The target was a bacterial histidine kinase, or possibly a single domain of it.

Target sequence: MNKLKEFQSAKDVMSKKVILIDGMASAKEAVEIMRKEKVGALIVKKRHQQDACGIVNVHDFIKGVTLQDKTSEEVNVFEIMTKPVISVPANMDAKYVASLLTNVGIRMAPVEENGEYIGMISLSDLIIENLLF

Starting minibinder sequence: MSKAIDETLKKELRKYKLEKFINLIKLGVKNKEAEPLKVILRYFKQAGVDEELIELIEKLIEAVKQ

Predicted starting complex, target first:
Amino acid sequence: MNKLKEFQSAKDVMSKKVILIDGMASAKEAVEIMRKEKVGALIVKKRHQQDACGIVNVHDFIKGVTLQDKTSEEVNVFEIMTKPVISVPANMDAKYVASLLTNVGIRMAPVEENGEYIGMISLSDLIIENLLF
Amino acid sequence: MSKAIDETLKKELRKYKLEKFINLIKLGVKNKEAEPLKVILRYFKQAGVDEELIELIEKLIEAVKQ
Repeated sequence: MNKLKEFQSAKDVMSKKVILIDGMASAKEAVEIMRKEKVGALIVKKRHQQDACGIVNVHDFIKGVTLQDKTSEEVNVFEIMTKPVISVPANMDAKYVASLLTNVGIRMAPVEENGEYIGMISLSDLIIENLLF
Repeated sequence: MSKAIDETLKKELRKYKLEKFINLIKLGVKNKEAEPLKVILRYFKQAGVDEELIELIEKLIEAVKQ
């Protein structure tokens, strides 16, 4: 019965590793953390309770550091991040997560449950793991 | 979605350079799926768009629940 119809939520597909960084960290520190933790994006911490989180990824470093002829030490994460970050609820159908990421033009989003980020979901994981059917 | 609602939506999204959301909104309405629309609403509130756009998305969410 359940074998013939299988629902996969964002929570079912997500990676549980969520790495946060302070917006005042340098781009160099951010890249070193991404390398060490083996993640494609970092969530940028809120400055206060009513603030929104941001996100920074490889494209942000290229656009905000490399193509600006700056050193990675002299650029802070908050200068190049995307804020607010687009998040998806844990119970969202993974198919609609794929549609959201594709139509908005982003590759990765945090998964939110009860006001907390419990994981990260990426377009590549969704395509490779879920669309090979 | 009616042609009038579609044109209003495009106009409002253009004000905030959020046109990239139009296809996702249309898809959610077509498929009667409130969940993608709720994600968009939350994002638009965080982005600080005006009440007219917020109310339009809320109206679409209510319409797909029927």

Every structure here, and every gain, loss or tie in binding, was computed rather than measured.

The first round made N23Y+N31R in the binder's second helix. N23 had only grazed the target's N103, and N31 had no lasting contact. Predicted binding by this variant trailed that of the starting design, which remained the running best. No reliable bound arrangement emerged, so neither the larger ring nor the added positive charge could be singled out.

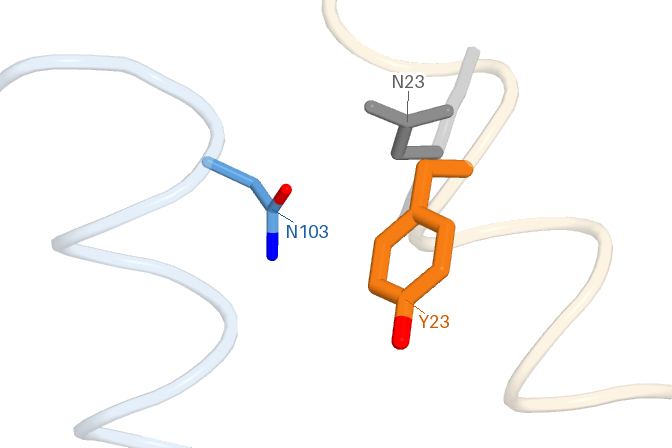
The binder's N23Y is shown with the target's N103, with the old side chain in gray, the new one in orange and target residues in blue. Throughout, dashed lines are the polar contacts of just the one model drawn; the text goes by what most predictions agree on, which may be fewer bonds.

Round 2 made V39R in the third helix, where the valine had rested against the target's P89, M92 and L100. Predicted binding suffered badly, and the edit was dropped. The variant could not be placed on the target with confidence. A long, charged arginine was probably a poor substitute for a compact side chain among nonpolar neighbors.

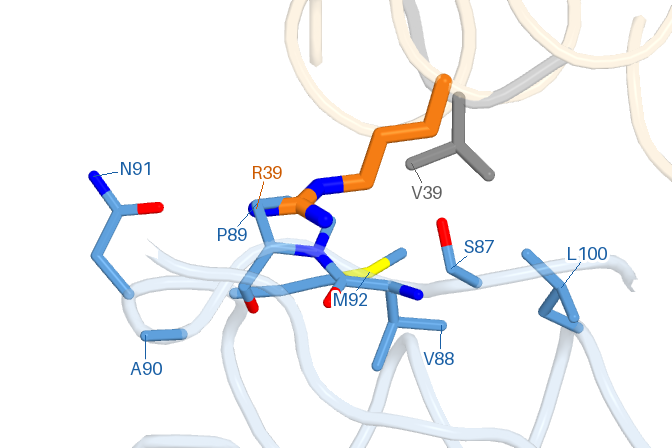
V39R is laid onto the earlier design's pose, with target residues including P89, M92 and L100.

Round 3 tried N31D alone, at the second-helix position that had no stable partner. With this edit the binder was predicted to grip the target better, and it became the running best. D31 formed a salt bridge with the target's K95, and both hydrogen-bonded to and leaned on the target's Y96. The binder's L27 also reached that tyrosine, while its E33 lost a hydrogen bond to it, E35 left the target's M92 and V39 left L100. A short carboxylate plausibly suited a spot beside a lysine and a tyrosine hydroxyl.

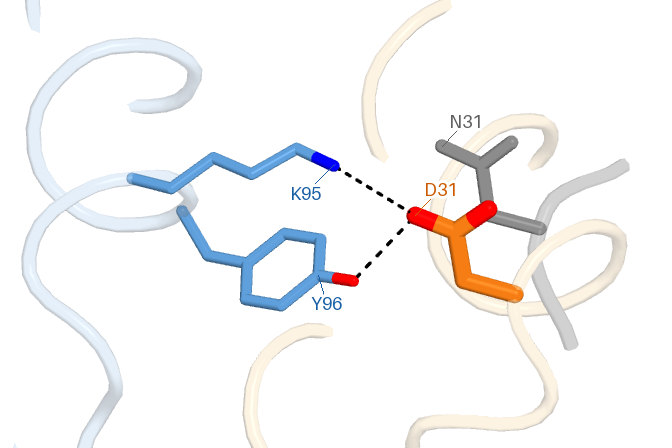
N31D is shown with the target's K95 and Y96.

Round 4 combined P36Y+V39N in the third helix. P36 had lain against the target's Y96, and V39 against P89 and M92. Here the edits lowered predicted binding sharply and were discarded. With no trustworthy model of the complex, the cause stayed open: the tyrosine may have been too bulky, or the asparagine too polar for its surroundings.

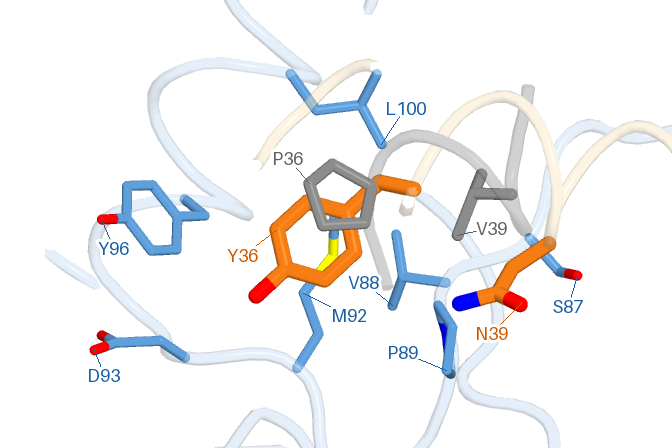
P36Y+V39N is shown with target residues including P89, M92 and Y96.

Round 5 made L24F+Q46P. L24, in the second helix, had touched the target's L100, and Q46, in the third, had touched P84. The variant's computed binding fell far short of the running best's, and it was set aside. Its position on the target was uncertain. Phenylalanine could have crowded the interface, and proline, lacking a backbone amide hydrogen, could have disrupted the helix, but the two effects were not separated.

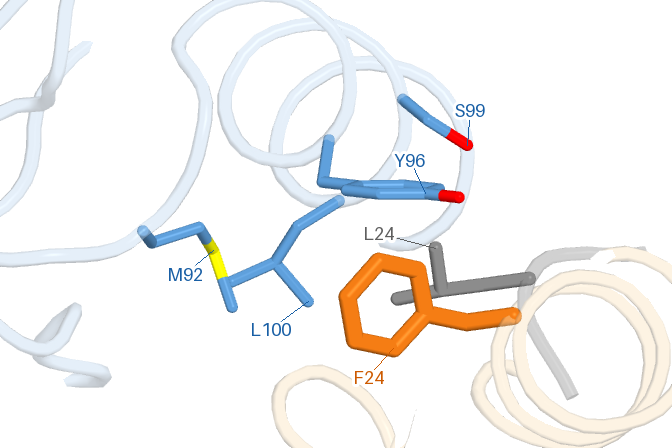
L24F is shown with the target's M92, Y96, S99 and L100.

Round 6 tested L24I alone, replacing the same leucine beside the target's L100. Predicted binding improved greatly, and the edit was carried forward. I24 touched the target's S99 and N103 as well as L100, and the binder's P36 picked up the target's M92. Isoleucine has the same atoms as leucine but branches closer to the backbone, so the gain probably came from a shape that fitted the target's helix more closely.

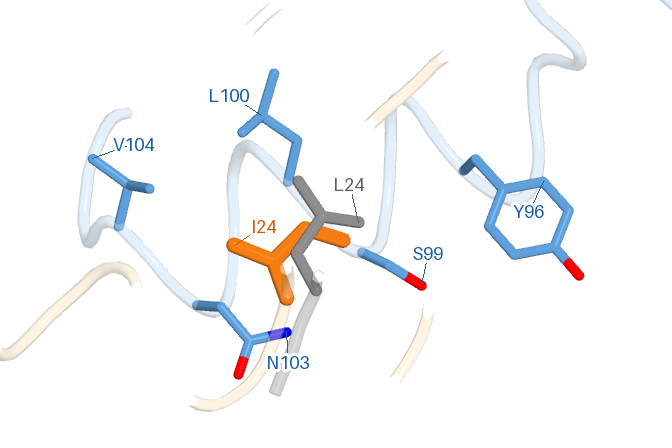
L24I is shown with target residues including S99, L100 and N103.

Round 7 made L27S, where the second-helix leucine had sat against the target's Y96. The binder's modelled grip was much weaker, and the leucine stayed. S27 made no lasting contact, and the binder's D31 lost both its hydrogen bond to Y96 and its packing there. A sizeable nonpolar side chain at 27 apparently covered the ring and also helped keep the nearby polar contact in place.

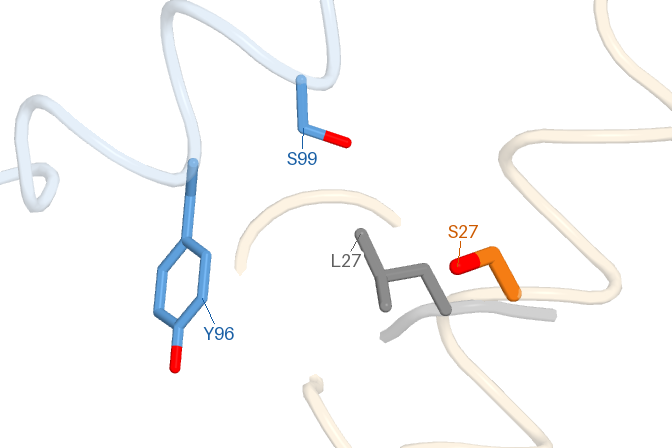
L27S is shown with the target's Y96 and S99.

Round 8 paired E33Q+R42K. E33, in the loop between the second and third helices, had touched the target's Y96, and R42, in the third helix, had formed a salt bridge with the target's E112. The pair raised predicted binding, and both edits joined the running best. Q33 and K42 kept those same interactions, and the binder's E35 regained the target's M92. So small a change in contacts did not clearly explain the gain, and neither edit could be credited alone.

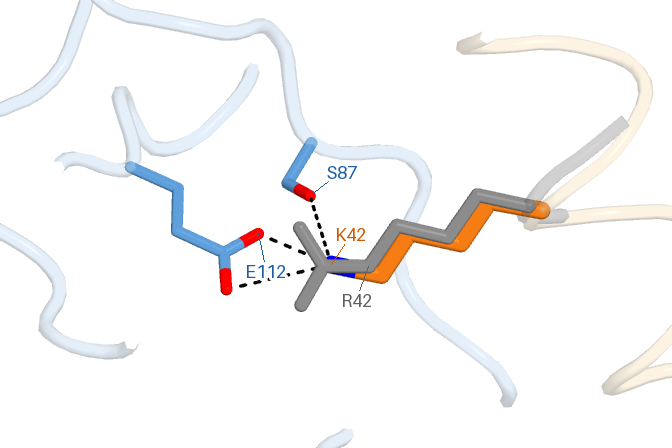
R42K is shown with the target's S87 and E112.

Round 9 made K20R+E35M. K20, in the second helix, had rested on the target's V104, and E35, in the third, on M92. Predicted binding resembled that of the running best, so neither edit was adopted. R20 stayed on V104, while M35 spread across the target's P89, N91 and M92. The wider footprint brought no evident net benefit, a reminder that touching more residues need not make a better design.

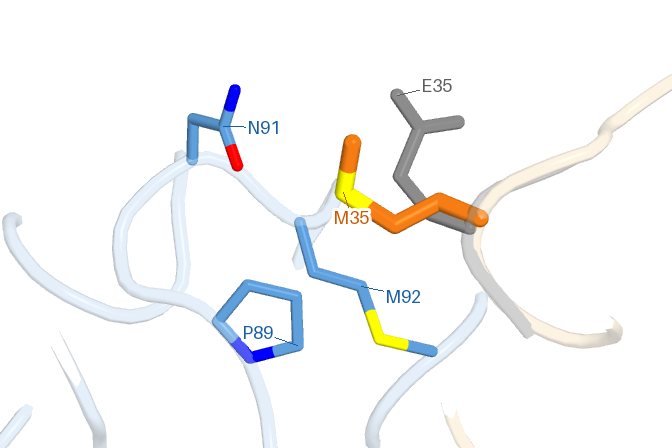
E35M is shown with the target's P89, N91 and M92.

Round 10 made P36L+A47K in the third helix. P36 had been nestled against the target's M92 and Y96, while A47 had just brushed P84. Computed binding suffered heavily, and the pair was rejected. The binder shifted on the target, L36 met the target's L100 in place of the proline's partners, and K47 found nothing to hold. The shift may have underlain the loss, though this round could not say which edit drove it.

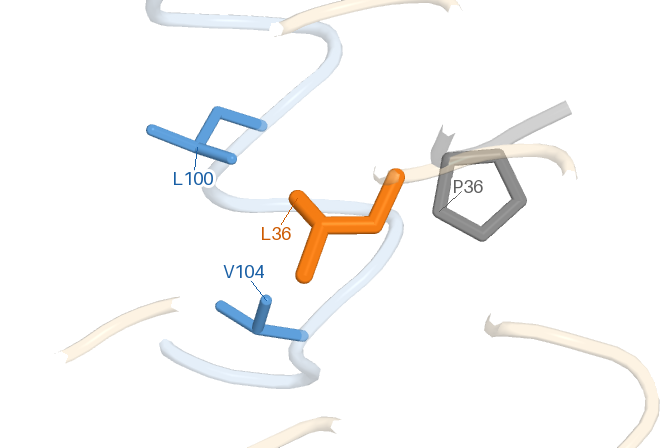
P36L is shown with the target's L100 and V104, with the old binder laid onto the new pose.

Round 11 tried L9V+K20R. L9, in the first helix, had no regular contact with the target, and K20 had touched the target's V104. With these edits the binder was expected to hold on less well, and the running best stood. V9 remained off the interface, R20 kept V104, and the binder's V39 regained the target's L100, none of which explained the decline. Since K20R had also appeared in the neutral round 9, suspicion fell tentatively on L9V, which may have loosened the binder's own packing.

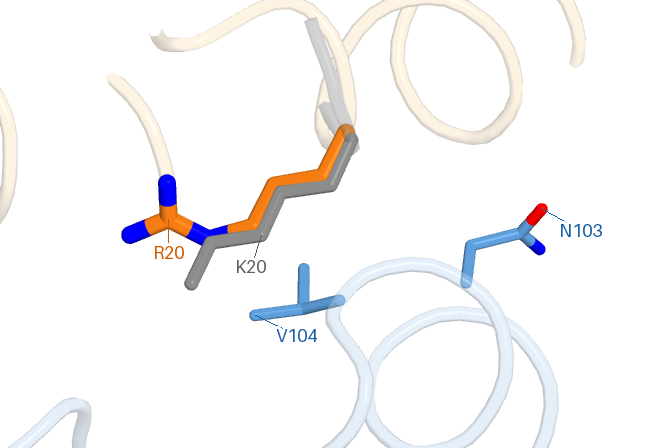
K20R is shown with the target's N103 and V104.

Round 12 made Q33M+P36G. The loop residue Q33 had touched the target's Y96, and P36 had touched both that ring and M92. Here predicted binding dropped steeply, and neither edit was kept. No dependable complex was obtained. Glycine would have removed nonpolar surface and made the start of the third helix more flexible, although the methionine could also have contributed.

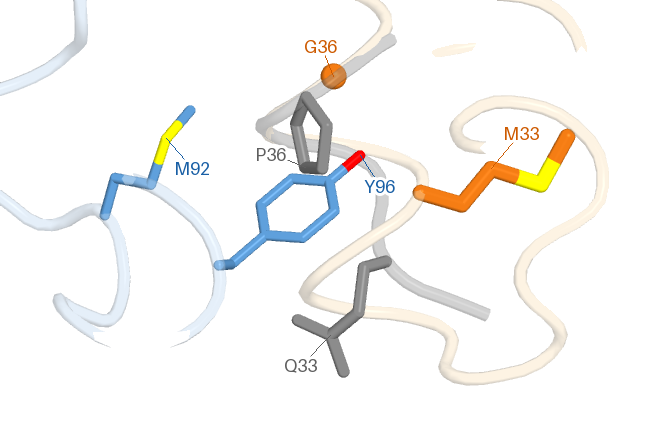
Q33M+P36G is shown with the target's M92 and Y96.

Round 13 tested L27I, again at the leucine lying on the target's Y96. Modelled binding by this variant roughly matched that of the running best, which kept its leucine. I27 preserved the contact with the tyrosine. Taken with the serine result, this suggested that position 27 needed nonpolar bulk but, unlike position 24, was indifferent to where the side chain branched.

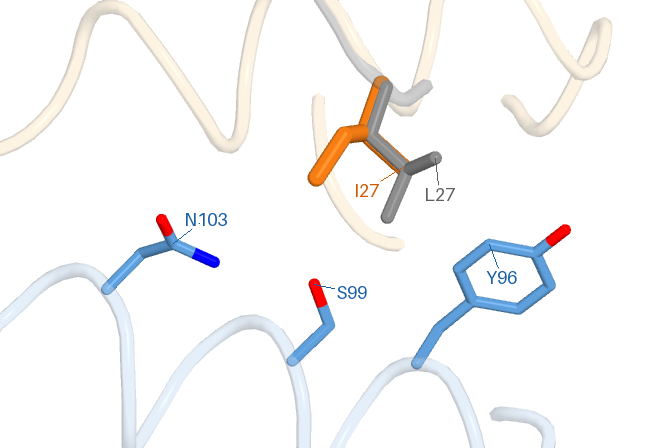
L27I is shown with the target's Y96, S99 and N103.

Round 14 made M1S at the binder's amino terminus, where the methionine had no persistent contact with the target. Predicted binding suffered, and the edit was not retained. The serine was equally uninvolved with the target, so the contacts offered no explanation.

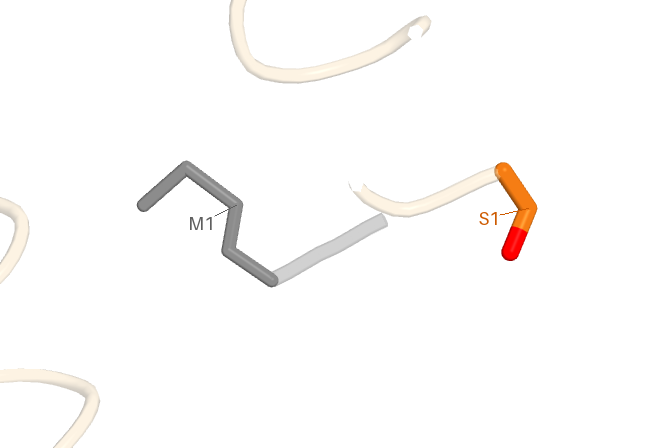
M1S is shown with the old binder laid onto the new pose, and no target residue is near enough to be drawn.

Round 15 combined V39I+K42E in the third helix. V39 had by now settled against the target's V88 and P89, and K42 had been paired with the target's E112. The binder was predicted to grip far worse, and both edits were dropped. Its placement could not be established. Reversing the charge at 42 would have traded a salt bridge for repulsion, a likely cause, but the extra bulk of isoleucine at 39 was not tested separately.

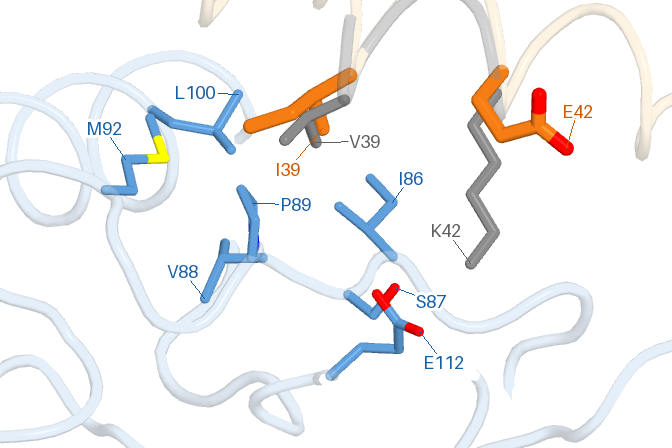
V39I+K42E is shown with target residues including V88, P89 and E112.

Round 16 made D31A+P36E. D31 had leaned on and hydrogen-bonded to the target's Y96, though its salt bridge to K95 was no longer evident, and P36 had touched M92 and Y96. These edits greatly lowered computed binding and went no further. A31 lost touch with the target, and the binder's L27 came off Y96. E36 touched Y96 and hydrogen-bonded to the target's S99, while the binder's V39 reached M92 and L100. Those additions apparently could not offset the weaker hold on the tyrosine, the charge placed in a nonpolar patch, or both.

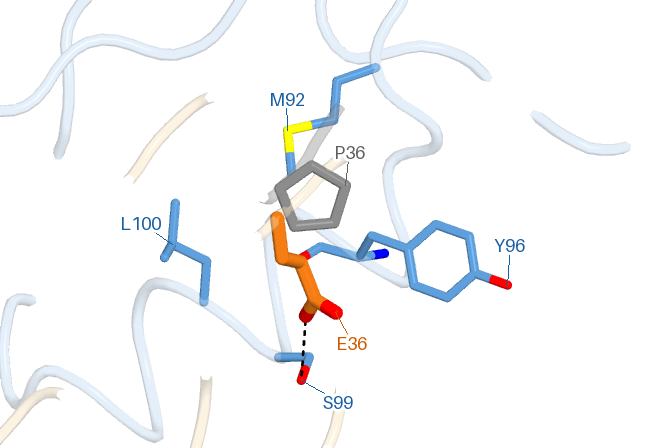
P36E is shown with the target's M92, Y96, S99 and L100.

Round 17 tried P36D alone, replacing the proline that sat against the target's M92 and Y96. Predicted binding lagged far behind that of the running best, so the proline remained. The modelling gave no convincing bound structure. This time the loss belonged to position 36, probably because a carboxylate was costly to shield from water between a methionine and an aromatic ring.

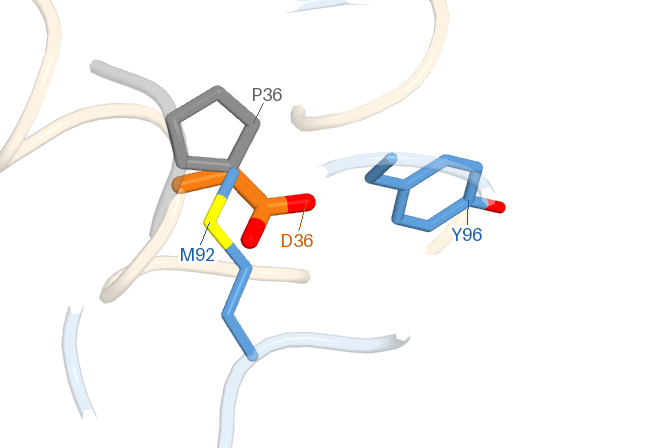
P36D is shown with the target's M92 and Y96.

Round 18 tested P36L alone, at the same proline beside the target's M92 and Y96. Predicted binding was essentially unaffected, and the running best did not change. L36 touched the target's M92 and L100, while the binder's E35 lost M92. The position therefore seemed to need a modest nonpolar side chain more than proline itself. The result also implicated A47K, alone or in concert with the leucine, in the large loss of round 10.

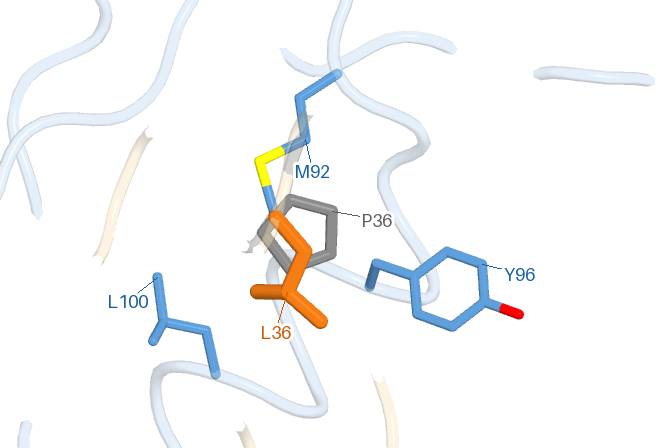
P36L is shown with the target's M92, Y96 and L100.

The best design overall was the one from round 8, carrying L24I+N31D+E33Q+R42K. It had a confidently modelled interface and was predicted to bind far better than the starting design.

Final sequence: MSKAIDETLKKELRKYKLEKFINIIKLGVKDKQAEPLKVILKYFKQAGVDEELIELIEKLIEAVKQ

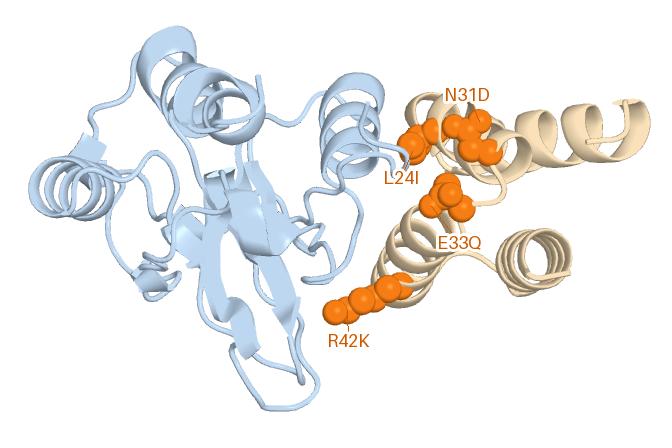
The whole final complex is shown with the target in pale blue, the binder in pale orange and the side chains that differ from the start as orange spheres.

The predictions favored a binder that surrounded the target's Y96 and fitted closely along the helix bearing it. On the binder, that meant isoleucine at 24 against the target's S99, L100 and N103, leucine or isoleucine at 27 on the tyrosine ring, and aspartate at 31 to hydrogen-bond with it. Proline or leucine suited position 36, beside the target's M92. Valine at 39 met the target's V88 and P89, and a positive side chain at 42 paired with E112, with lysine there favored in company with glutamine at 33. The binder's K20 and F21 covered the target's V104, its F21 and Y43 covered I86, and its Y43 and Q46 covered P84, although F21 and Y43 were never varied.

The clearest things to avoid, by these predictions, were a small polar residue at 27, aspartate at 36 and arginine at 39. Evidence from paired edits also argued, less firmly, against phenylalanine at 24, arginine or alanine at 31, glycine, tyrosine or glutamate at 36, asparagine or isoleucine at 39, glutamate at 42, proline at 46 and lysine at 47. Overall, the modelled target preferred well-fitting aliphatic side chains on its nonpolar surface, with charges placed where a partner could meet them.